The target is a bacterial pyrroline-5-carboxylate reductase catalytic N-terminal domain-containing protein.

Target sequence: MSTIGIIGAGAIGSAFAKALSRQGIPLVIANSRGPETLAELVAELGPTARAVTREEAAAQDIVLVAVNWSKLPTALAGLPDFGGRIVIDANNSIEAPSFKPVDLQGRPSSEVFAEWVPGARVVKAFNHLLARLLEADPASEGGKRVLFLSGDDAQAKAEVGALIDQLGFFGIDLGELSVGARLVQFPGGPLPVLNLVKFA

Starting minibinder sequence: VSRLRYDSSPEFEPLVDVLKEVAKSDDPNAPEKQRRAYIEIALDPKNSPAARRAALALAKALGPGAALKVPGDPDQVQITITD

Computed backbone of the complex, before any changes:
Amino acid sequence: MSTIGIIGAGAIGSAFAKALSRQGIPLVIANSRGPETLAELVAELGPTARAVTREEAAAQDIVLVAVNWSKLPTALAGLPDFGGRIVIDANNSIEAPSFKPVDLQGRPSSEVFAEWVPGARVVKAFNHLLARLLEADPASEGGKRVLFLSGDDAQAKAEVGALIDQLGFFGIDLGELSVGARLVQFPGGPLPVLNLVKFA
Amino acid sequence: VSRLRYDSSPEFEPLVDVLKEVAKSDDPNAPEKQRRAYIEIALDPKNSPAARRAALALAKALGPGAALKVPGDPDQVQITITD
């Protein structure tokens, strides 16, 4: 079982942690203020969660990053080369809390993100669903709630896809980052915020 | 919670149109029509490569007899919501 870290304890990061904890999946979680500031969240998540430094979170087999876009350079600064580890880009290129789009001068947001995580196998996932739906039971509507993923490394996508399945969602692989990440990019893509449920 | 407003890129309009039809439909044949619509988008060279790849991925994920649906709760957040 791959080990799981989370950098960022905002709406998406905490919802992802809650989804993991519901399935009894161990996790470590970090923020910019230090592990002591996460004591209340960790107590809520239960015994399978630990608050850690961002360096320890980044050393896990799979690390999800979910921070405000403007904070990404600081949040990821000084981390060592990821050495082929999997990084889930759960970020949106928007200002918080205003939700104004960040001007990326025509660059895809996943390309910009990849520059801050050298050596990582990047998978775009978990960015596009409202946090309340991400932490809710994905079977609550009688099917499986859909999560999209995209990435350039097939093995990394298989591992993240397996995690999506373990959480009870139905994963849809949108292909490579150059295409798939654009489809879930907020703003600009057609798929963000969409609550889709797959029925067999 | 406030609704989010955004404009998707025009190249994805055919995909958005299918998703809006799904959101509005009570047609028992909607699942099969949805899959066929994605295949038509994927096969139409007038559509952008990104839209075609997305449609193909959605068609593959559905397979014969399966469907993506918006749940029957009218308060669920949809693709395009304006203030």

Every structure and every shift in binding described here is computed, and none is measured.

## Candidate 1: Leu19Glu

We begin with Leu19Glu in the binder's first helix, and predicted binding is weaker. Leu19 lightly brushes the target's Pro190, Leu191, Leu194 and Leu196, whereas the glutamate version cannot be placed reliably. A charge is probably unwelcome among such nonpolar neighbours. The starting design remains the reference, meaning the best design so far, on which each candidate is built and against which it is judged.

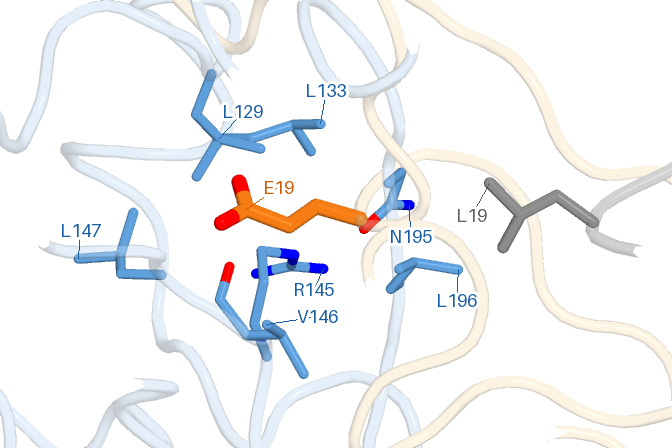
Leu19Glu overlaid on the earlier pose, with the old side chain gray, the new one orange, and target residues including Val146, Asn195 and Leu196 blue. The close-ups each come from a single predicted structure, whose polar contacts are dashed; the text counts only contacts that most of the models share.

## Candidate 2: Val1Met/Arg53Gln/Ala67Asp

Val1Met/Arg53Gln/Ala67Asp scores above the reference and replaces it. Gln53, in the binder's third helix, rests against target Val179 as arginine did, and adds a hydrogen bond to the backbone of target Leu174. Binder position 67 keeps its backbone bond to target Phe199, and position 1 has no lasting contact either way. Because the changes arrive together, we cannot credit any one.

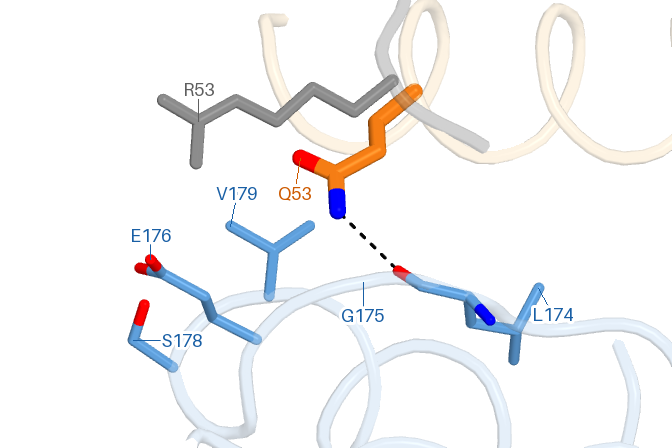
Arg53Gln beside target Leu174, Glu176 and Val179.

## Candidate 3: Ala61Gln

With Ala61Gln, predicted affinity falls. The alanine, further along the third helix, sits against the target's Phe170 and Ile172, while glutamine leaves the binding arrangement uncertain. This spot seems to suit a small nonpolar side chain, and alanine stays.

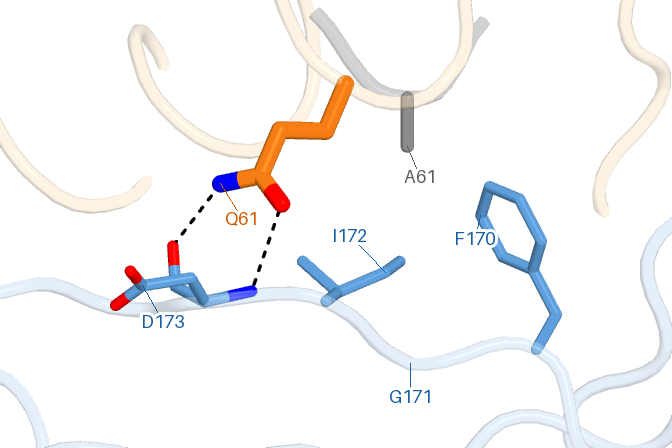
Ala61Gln beside target Phe170, Gly171, Ile172 and Asp173.

## Candidate 4: Leu15Val/Leu68Ile/Gln76Arg

Next comes Leu15Val/Leu68Ile/Gln76Arg, and predicted binding is reduced. In the reference, binder Leu15 meets target Pro190, binder Leu68 meets target Lys198, and binder Gln76 grazes the target's Arg132, Val193 and Asn195. Valine may be too short, or the new arginine may repel target Arg132, but we have no dependable complex to check. None of these changes is kept.

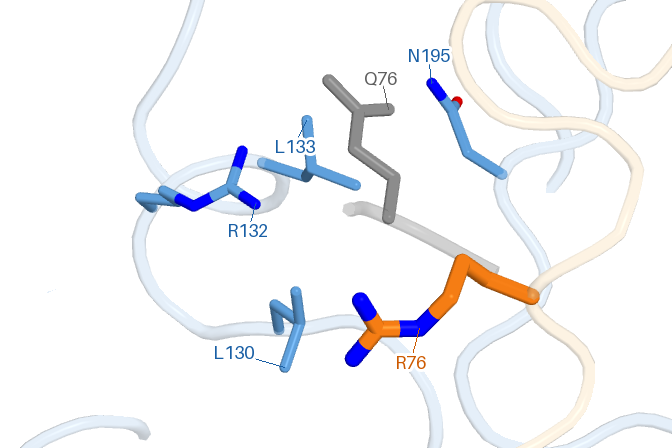
Gln76Arg overlaid on the earlier pose, near target Leu130, Arg132, Leu133 and Asn195.

## Candidate 5: Ala61Val/Leu68Ile/Gln76Leu

Ala61Val/Leu68Ile/Gln76Leu scores below the reference and is set aside. Again the binder has no trustworthy placement. Valine might crowd the target's Phe170 and Ile172, and isoleucine might fit less well beside target Lys198. We cannot separate either effect from the change at the binder's lightly engaged position 76.

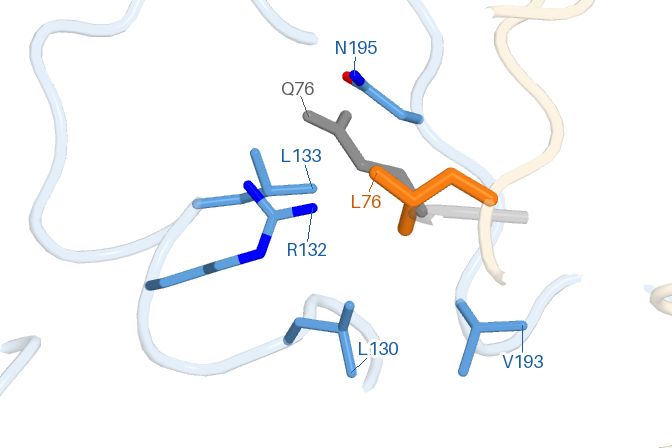
Gln76Leu near target Arg132, Val193 and Asn195.

## Candidate 6: Ala66Ser

Predicted binding is improved by Ala66Ser, which we carry forward. In the loop before the binder's second strand, alanine only skims the target's Lys198, Phe199 and Ala200. Serine settles against that lysine. A small polar group plausibly suits this charged neighbour, although no new hydrogen bond appears.

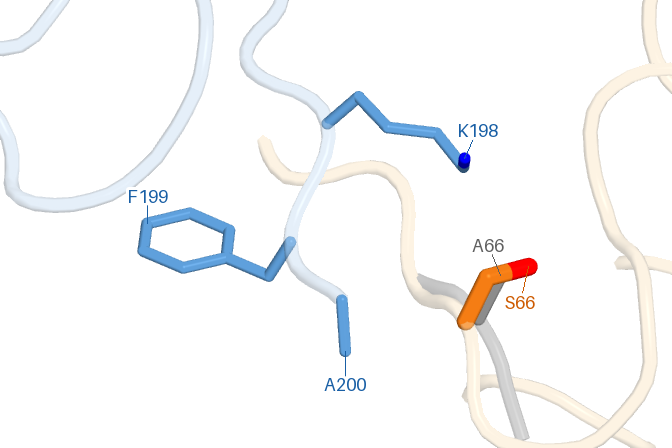
Ala66Ser beside target Lys198, Phe199 and Ala200.

## Candidate 7: Pro71Lys

Now take Pro71Lys: predicted affinity rises sharply. The binder's second strand pairs with a target strand, and Pro71 lies against the target's Glu141, Asn195 and Val197. Proline, however, has no backbone NH to donate. Lysine keeps those contacts, forms a backbone hydrogen bond with target Asn195 and reaches target Phe199. Longer strand pairing and wider side-chain coverage probably work together here, and this becomes the reference.

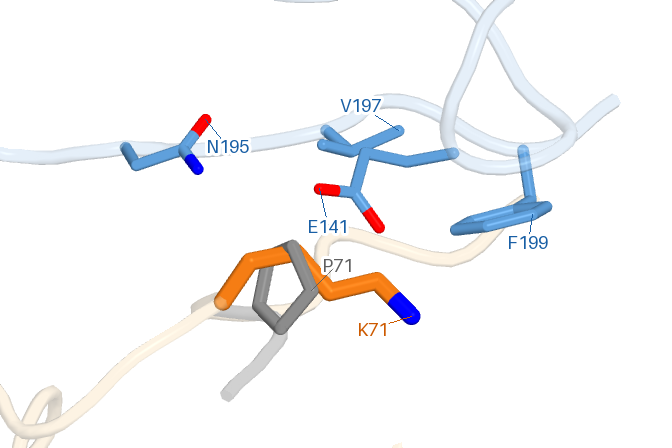
Pro71Lys with target Glu141, Asn195, Val197 and Phe199.

## Candidate 8: Ser8Glu

Ser8Glu makes predicted binding much weaker. This loop serine sits at the fringe of the target's Gly188, Gly189 and Pro190, and glutamate finds no steady partner. Binder Ser9 loses its backbone bond to target Gly188, while binder Phe12 and Ile79 lose target Gly189 and Val193, respectively. Binder Ala61 does gain target Phe170, but the larger, charged residue appears to unsettle the loop's fit. We keep serine.

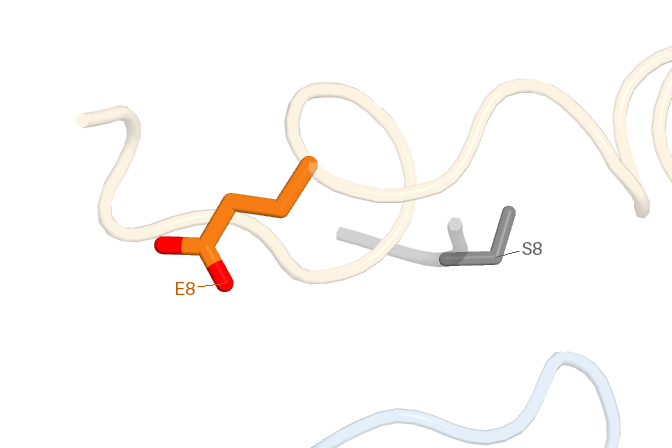
Ser8Glu with the old binder overlaid on the new pose, and no target residue near enough to draw.

## Candidate 9: Gln53Arg

The reversal Gln53Arg leaves predicted binding essentially unchanged. Both residues bond to the backbone of target Leu174 and lean on target Val179. A hydrogen bond to target Glu176 becomes a salt bridge, and binder Thr82 and Asp83 gain hydrogen bonds to target Ala11 and Asn68, without evident benefit. Either long polar side chain seems adequate, and the reference retains glutamine.

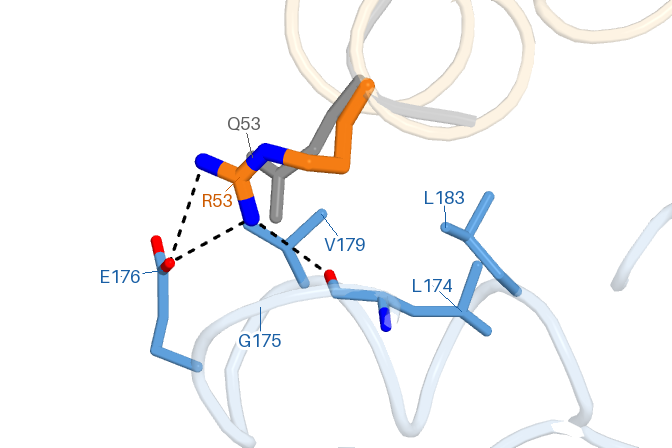
Gln53Arg with target Leu174, Glu176, Val179 and Leu183.

## Candidate 10: Leu4Phe/Leu58Tyr

For Leu4Phe/Leu58Tyr, predicted affinity falls steeply. Leu4, in the binder's first strand, contacts target Phe99, and Leu58, in its third helix, contacts target Phe148. With both made aromatic, no convincing complex emerges. The rings may be too bulky, though we cannot say which matters more. Both leucines stay.

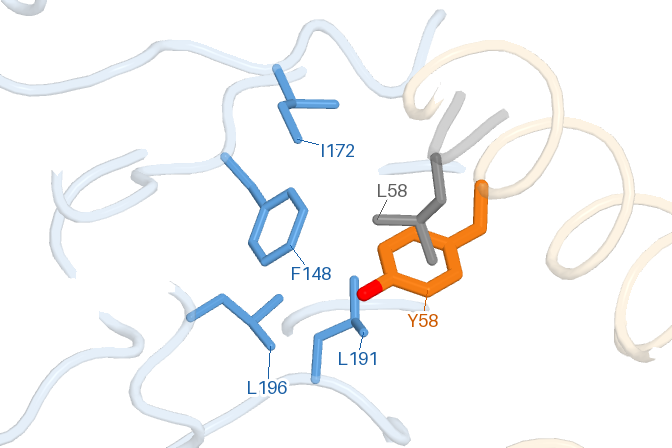
Leu58Tyr among target Phe148, Ile172, Leu191 and Leu196.

## Candidate 11: Gln53Arg/Ser66Ala/Asp67Lys

Gln53Arg/Ser66Ala/Asp67Lys scores far below the reference and is dropped. Binder Arg53 again pairs with target Glu176, and since it is neutral alone, suspicion moves to the other changes. Binder Ala66 loosens the contact serine had with target Lys198 and Ala200. Binder Lys67 keeps the backbone bond to target Phe199, but its charge may sit badly near target Lys198. Elsewhere, binder Ala61 loses its backbone's hydrogen bond to that lysine, while binder Ser8 gains contact with target Pro190.

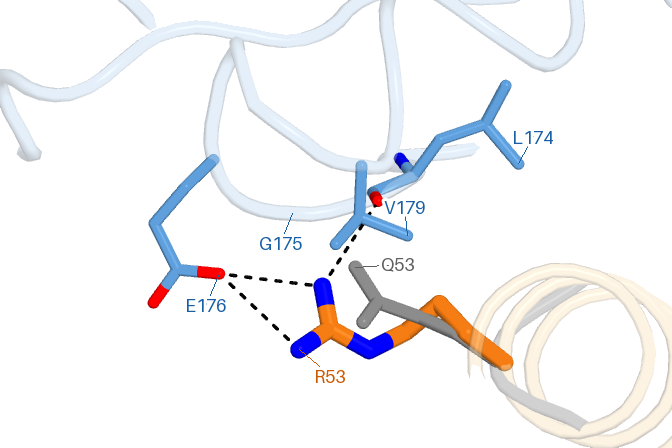
Gln53Arg near target Leu174, Gly175, Glu176 and Val179.

## Candidate 12: Phe12Leu/Ala61Ser/Lys69Arg

Predicted binding is greatly reduced with Phe12Leu/Ala61Ser/Lys69Arg, so the reference stands. Binder Phe12 normally covers the target's Leu183, Gly189 and Pro190, while binder Ala61 and Lys69 lie against target Ile172 and Phe199, respectively. Poorer nonpolar packing is a reasonable guess, but this candidate's placement is too uncertain to assign blame.

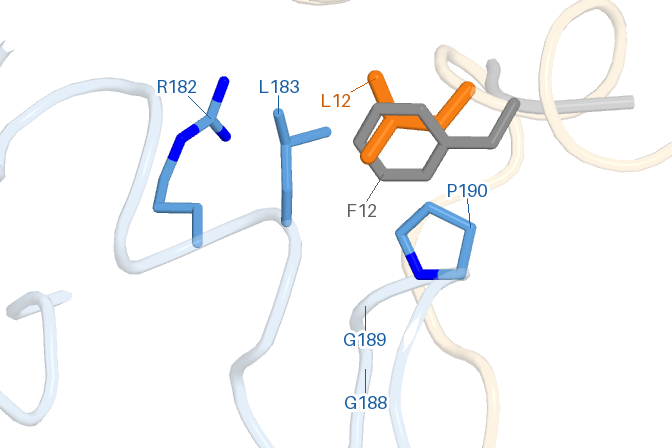
Phe12Leu beside target Leu183, Gly189 and Pro190.

## Candidate 13: Phe12Trp/Ala57Met/Lys71Asn

Phe12Trp/Ala57Met/Lys71Asn gives far weaker predicted binding and is not kept. Tryptophan trades target Gly189 for Arg182, and methionine makes firmer contact with target Leu174. Asparagine keeps the backbone bond to target Asn195 and bonds to target Glu141, but no longer covers the target's Val197 and Phe199.

Elsewhere, binder Ala50 gains target Val179, yet binder Leu15 leaves target Pro190, and binder Gln53 and Ala61 lose hydrogen bonds. Added bulk may shift the helices while the shorter asparagine sacrifices packing.

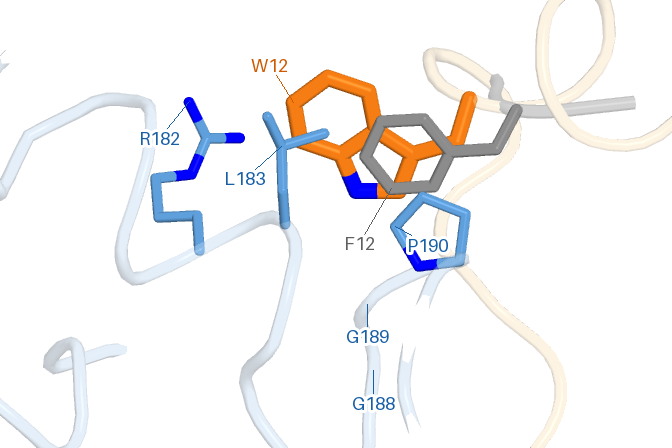
Phe12Trp beside target Arg182, Leu183, Gly189 and Pro190.

## Candidate 14: Lys69Gln

With Lys69Gln, predicted binding is about the same. Both residues pair through the backbone with target Val197 and rest on target Phe199, suggesting that this strand position needs no positive charge. Binder Tyr6 also picks up contact with target Pro192. Lysine remains in the reference.

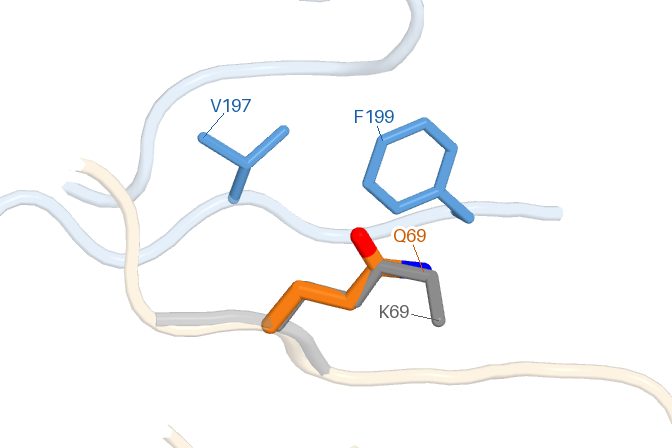
Lys69Gln beside target Val197 and Phe199.

## Candidate 15: Asp7Gln/Lys71Phe

Predicted affinity rises with Asp7Gln/Lys71Phe, giving us a new reference. Phenylalanine preserves lysine's contacts and backbone bond, and its ring may better suit the target's nonpolar Val197 and Phe199. Binder position 7 gives up its backbone bond to target Gly188, but neighbouring Tyr6 gains hydrogen bonds to the target backbone at Gln185, Gly188 and Gly189. Binder Ile79 loses target Phe186 and Val193. The benefit could come from the loop, the strand or both.

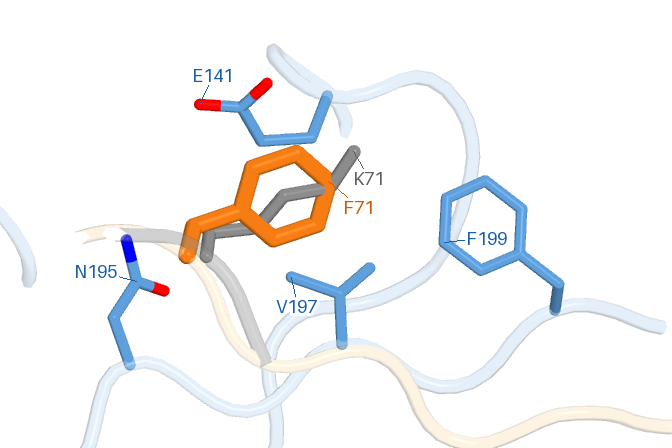
Lys71Phe with target Glu141, Asn195, Val197 and Phe199.

## Candidate 16: Val70Ala

Val70Ala scores below the reference. This second-strand valine presses against target Leu194, whereas alanine only grazes the target's Asn195 and Leu196. Binder Leu68 also loses target Leu196. Binder Leu19 picks up that residue and binder Ile79 regains target Phe186, but these gains apparently cannot replace the missing packing. Valine stays.

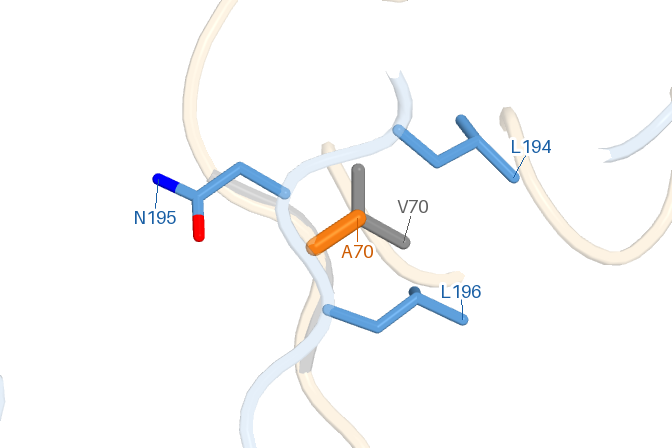
Val70Ala beside target Leu194, Asn195 and Leu196.

## Candidate 17: Phe12Tyr/Val70Ala

With Phe12Tyr/Val70Ala, predicted binding is reduced, and neither change is kept. Tyrosine retains phenylalanine's contacts with the target's Leu183, Gly189 and Pro190, while alanine again loses target Leu194. Val70Ala alone could account for a decline, so tyrosine's own effect remains open.

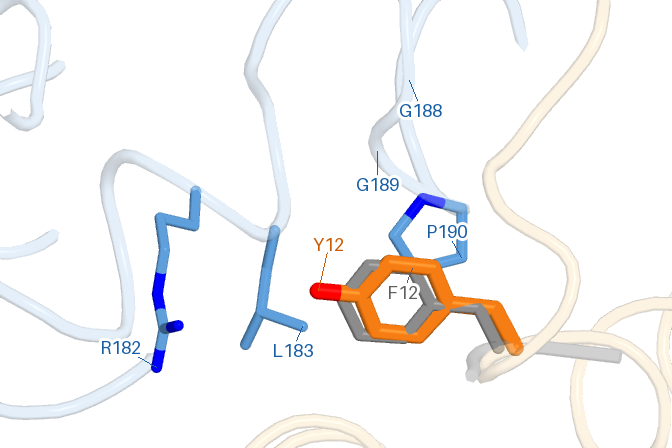
Phe12Tyr beside target Leu183, Gly189 and Pro190.

## What the predictions favor

The best design overall is candidate 15, which carries Val1Met/Asp7Gln/Arg53Gln/Ala66Ser/Ala67Asp/Pro71Phe relative to the start. Its predicted binding is far stronger than the starting design's, and its interface is modelled with confidence.

Final sequence: MSRLRYQSSPEFEPLVDVLKEVAKSDDPNAPEKQRRAYIEIALDPKNSPAARQAALALAKALGPGSDLKVFGDPDQVQITITD

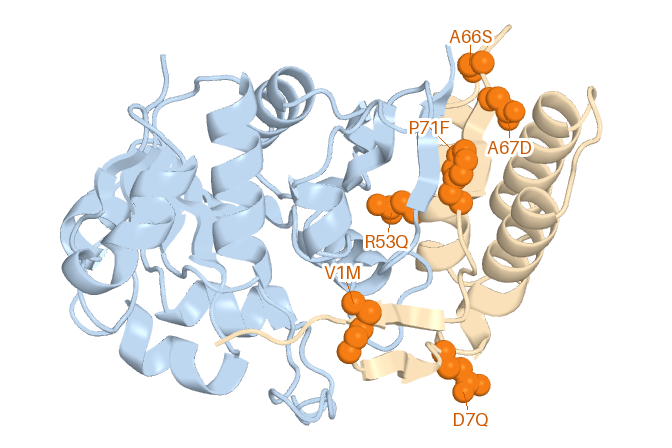
The final complex, with the target pale blue, the binder pale orange and side chains that differ from the start as orange spheres.

So what does this target want? The predictions favor a binder strand whose positions 67, 69 and 71 pair with the target backbone at Phe199, Val197 and Asn195. Binder position 71 does best with a free backbone NH and a side chain large enough to cover that strand, as lysine and phenylalanine do. Nearby on the binder, serine is favored over alanine at 66, as is valine at 70, while 69 accepts lysine or glutamine.

The binder's helices supply mostly nonpolar packing, with Phe12 and Leu15 on target Pro190, Leu19 on target Leu194, Leu58 on target Phe148 and little Ala61 on target Ile172. For polar contacts, binder position 53 takes glutamine or arginine, binder Glu11 pairs with target Arg182, and binder Tyr6 and Ser9 hold the target loop around Gly188.

The predictions argue against glutamate at binder positions 8 and 19, glutamine at 61 and proline at 71. More tentatively, since these appear only in combinations, they also discourage extra bulk at 4, 57 and 58, leucine or tryptophan at 12, and lysine at 67.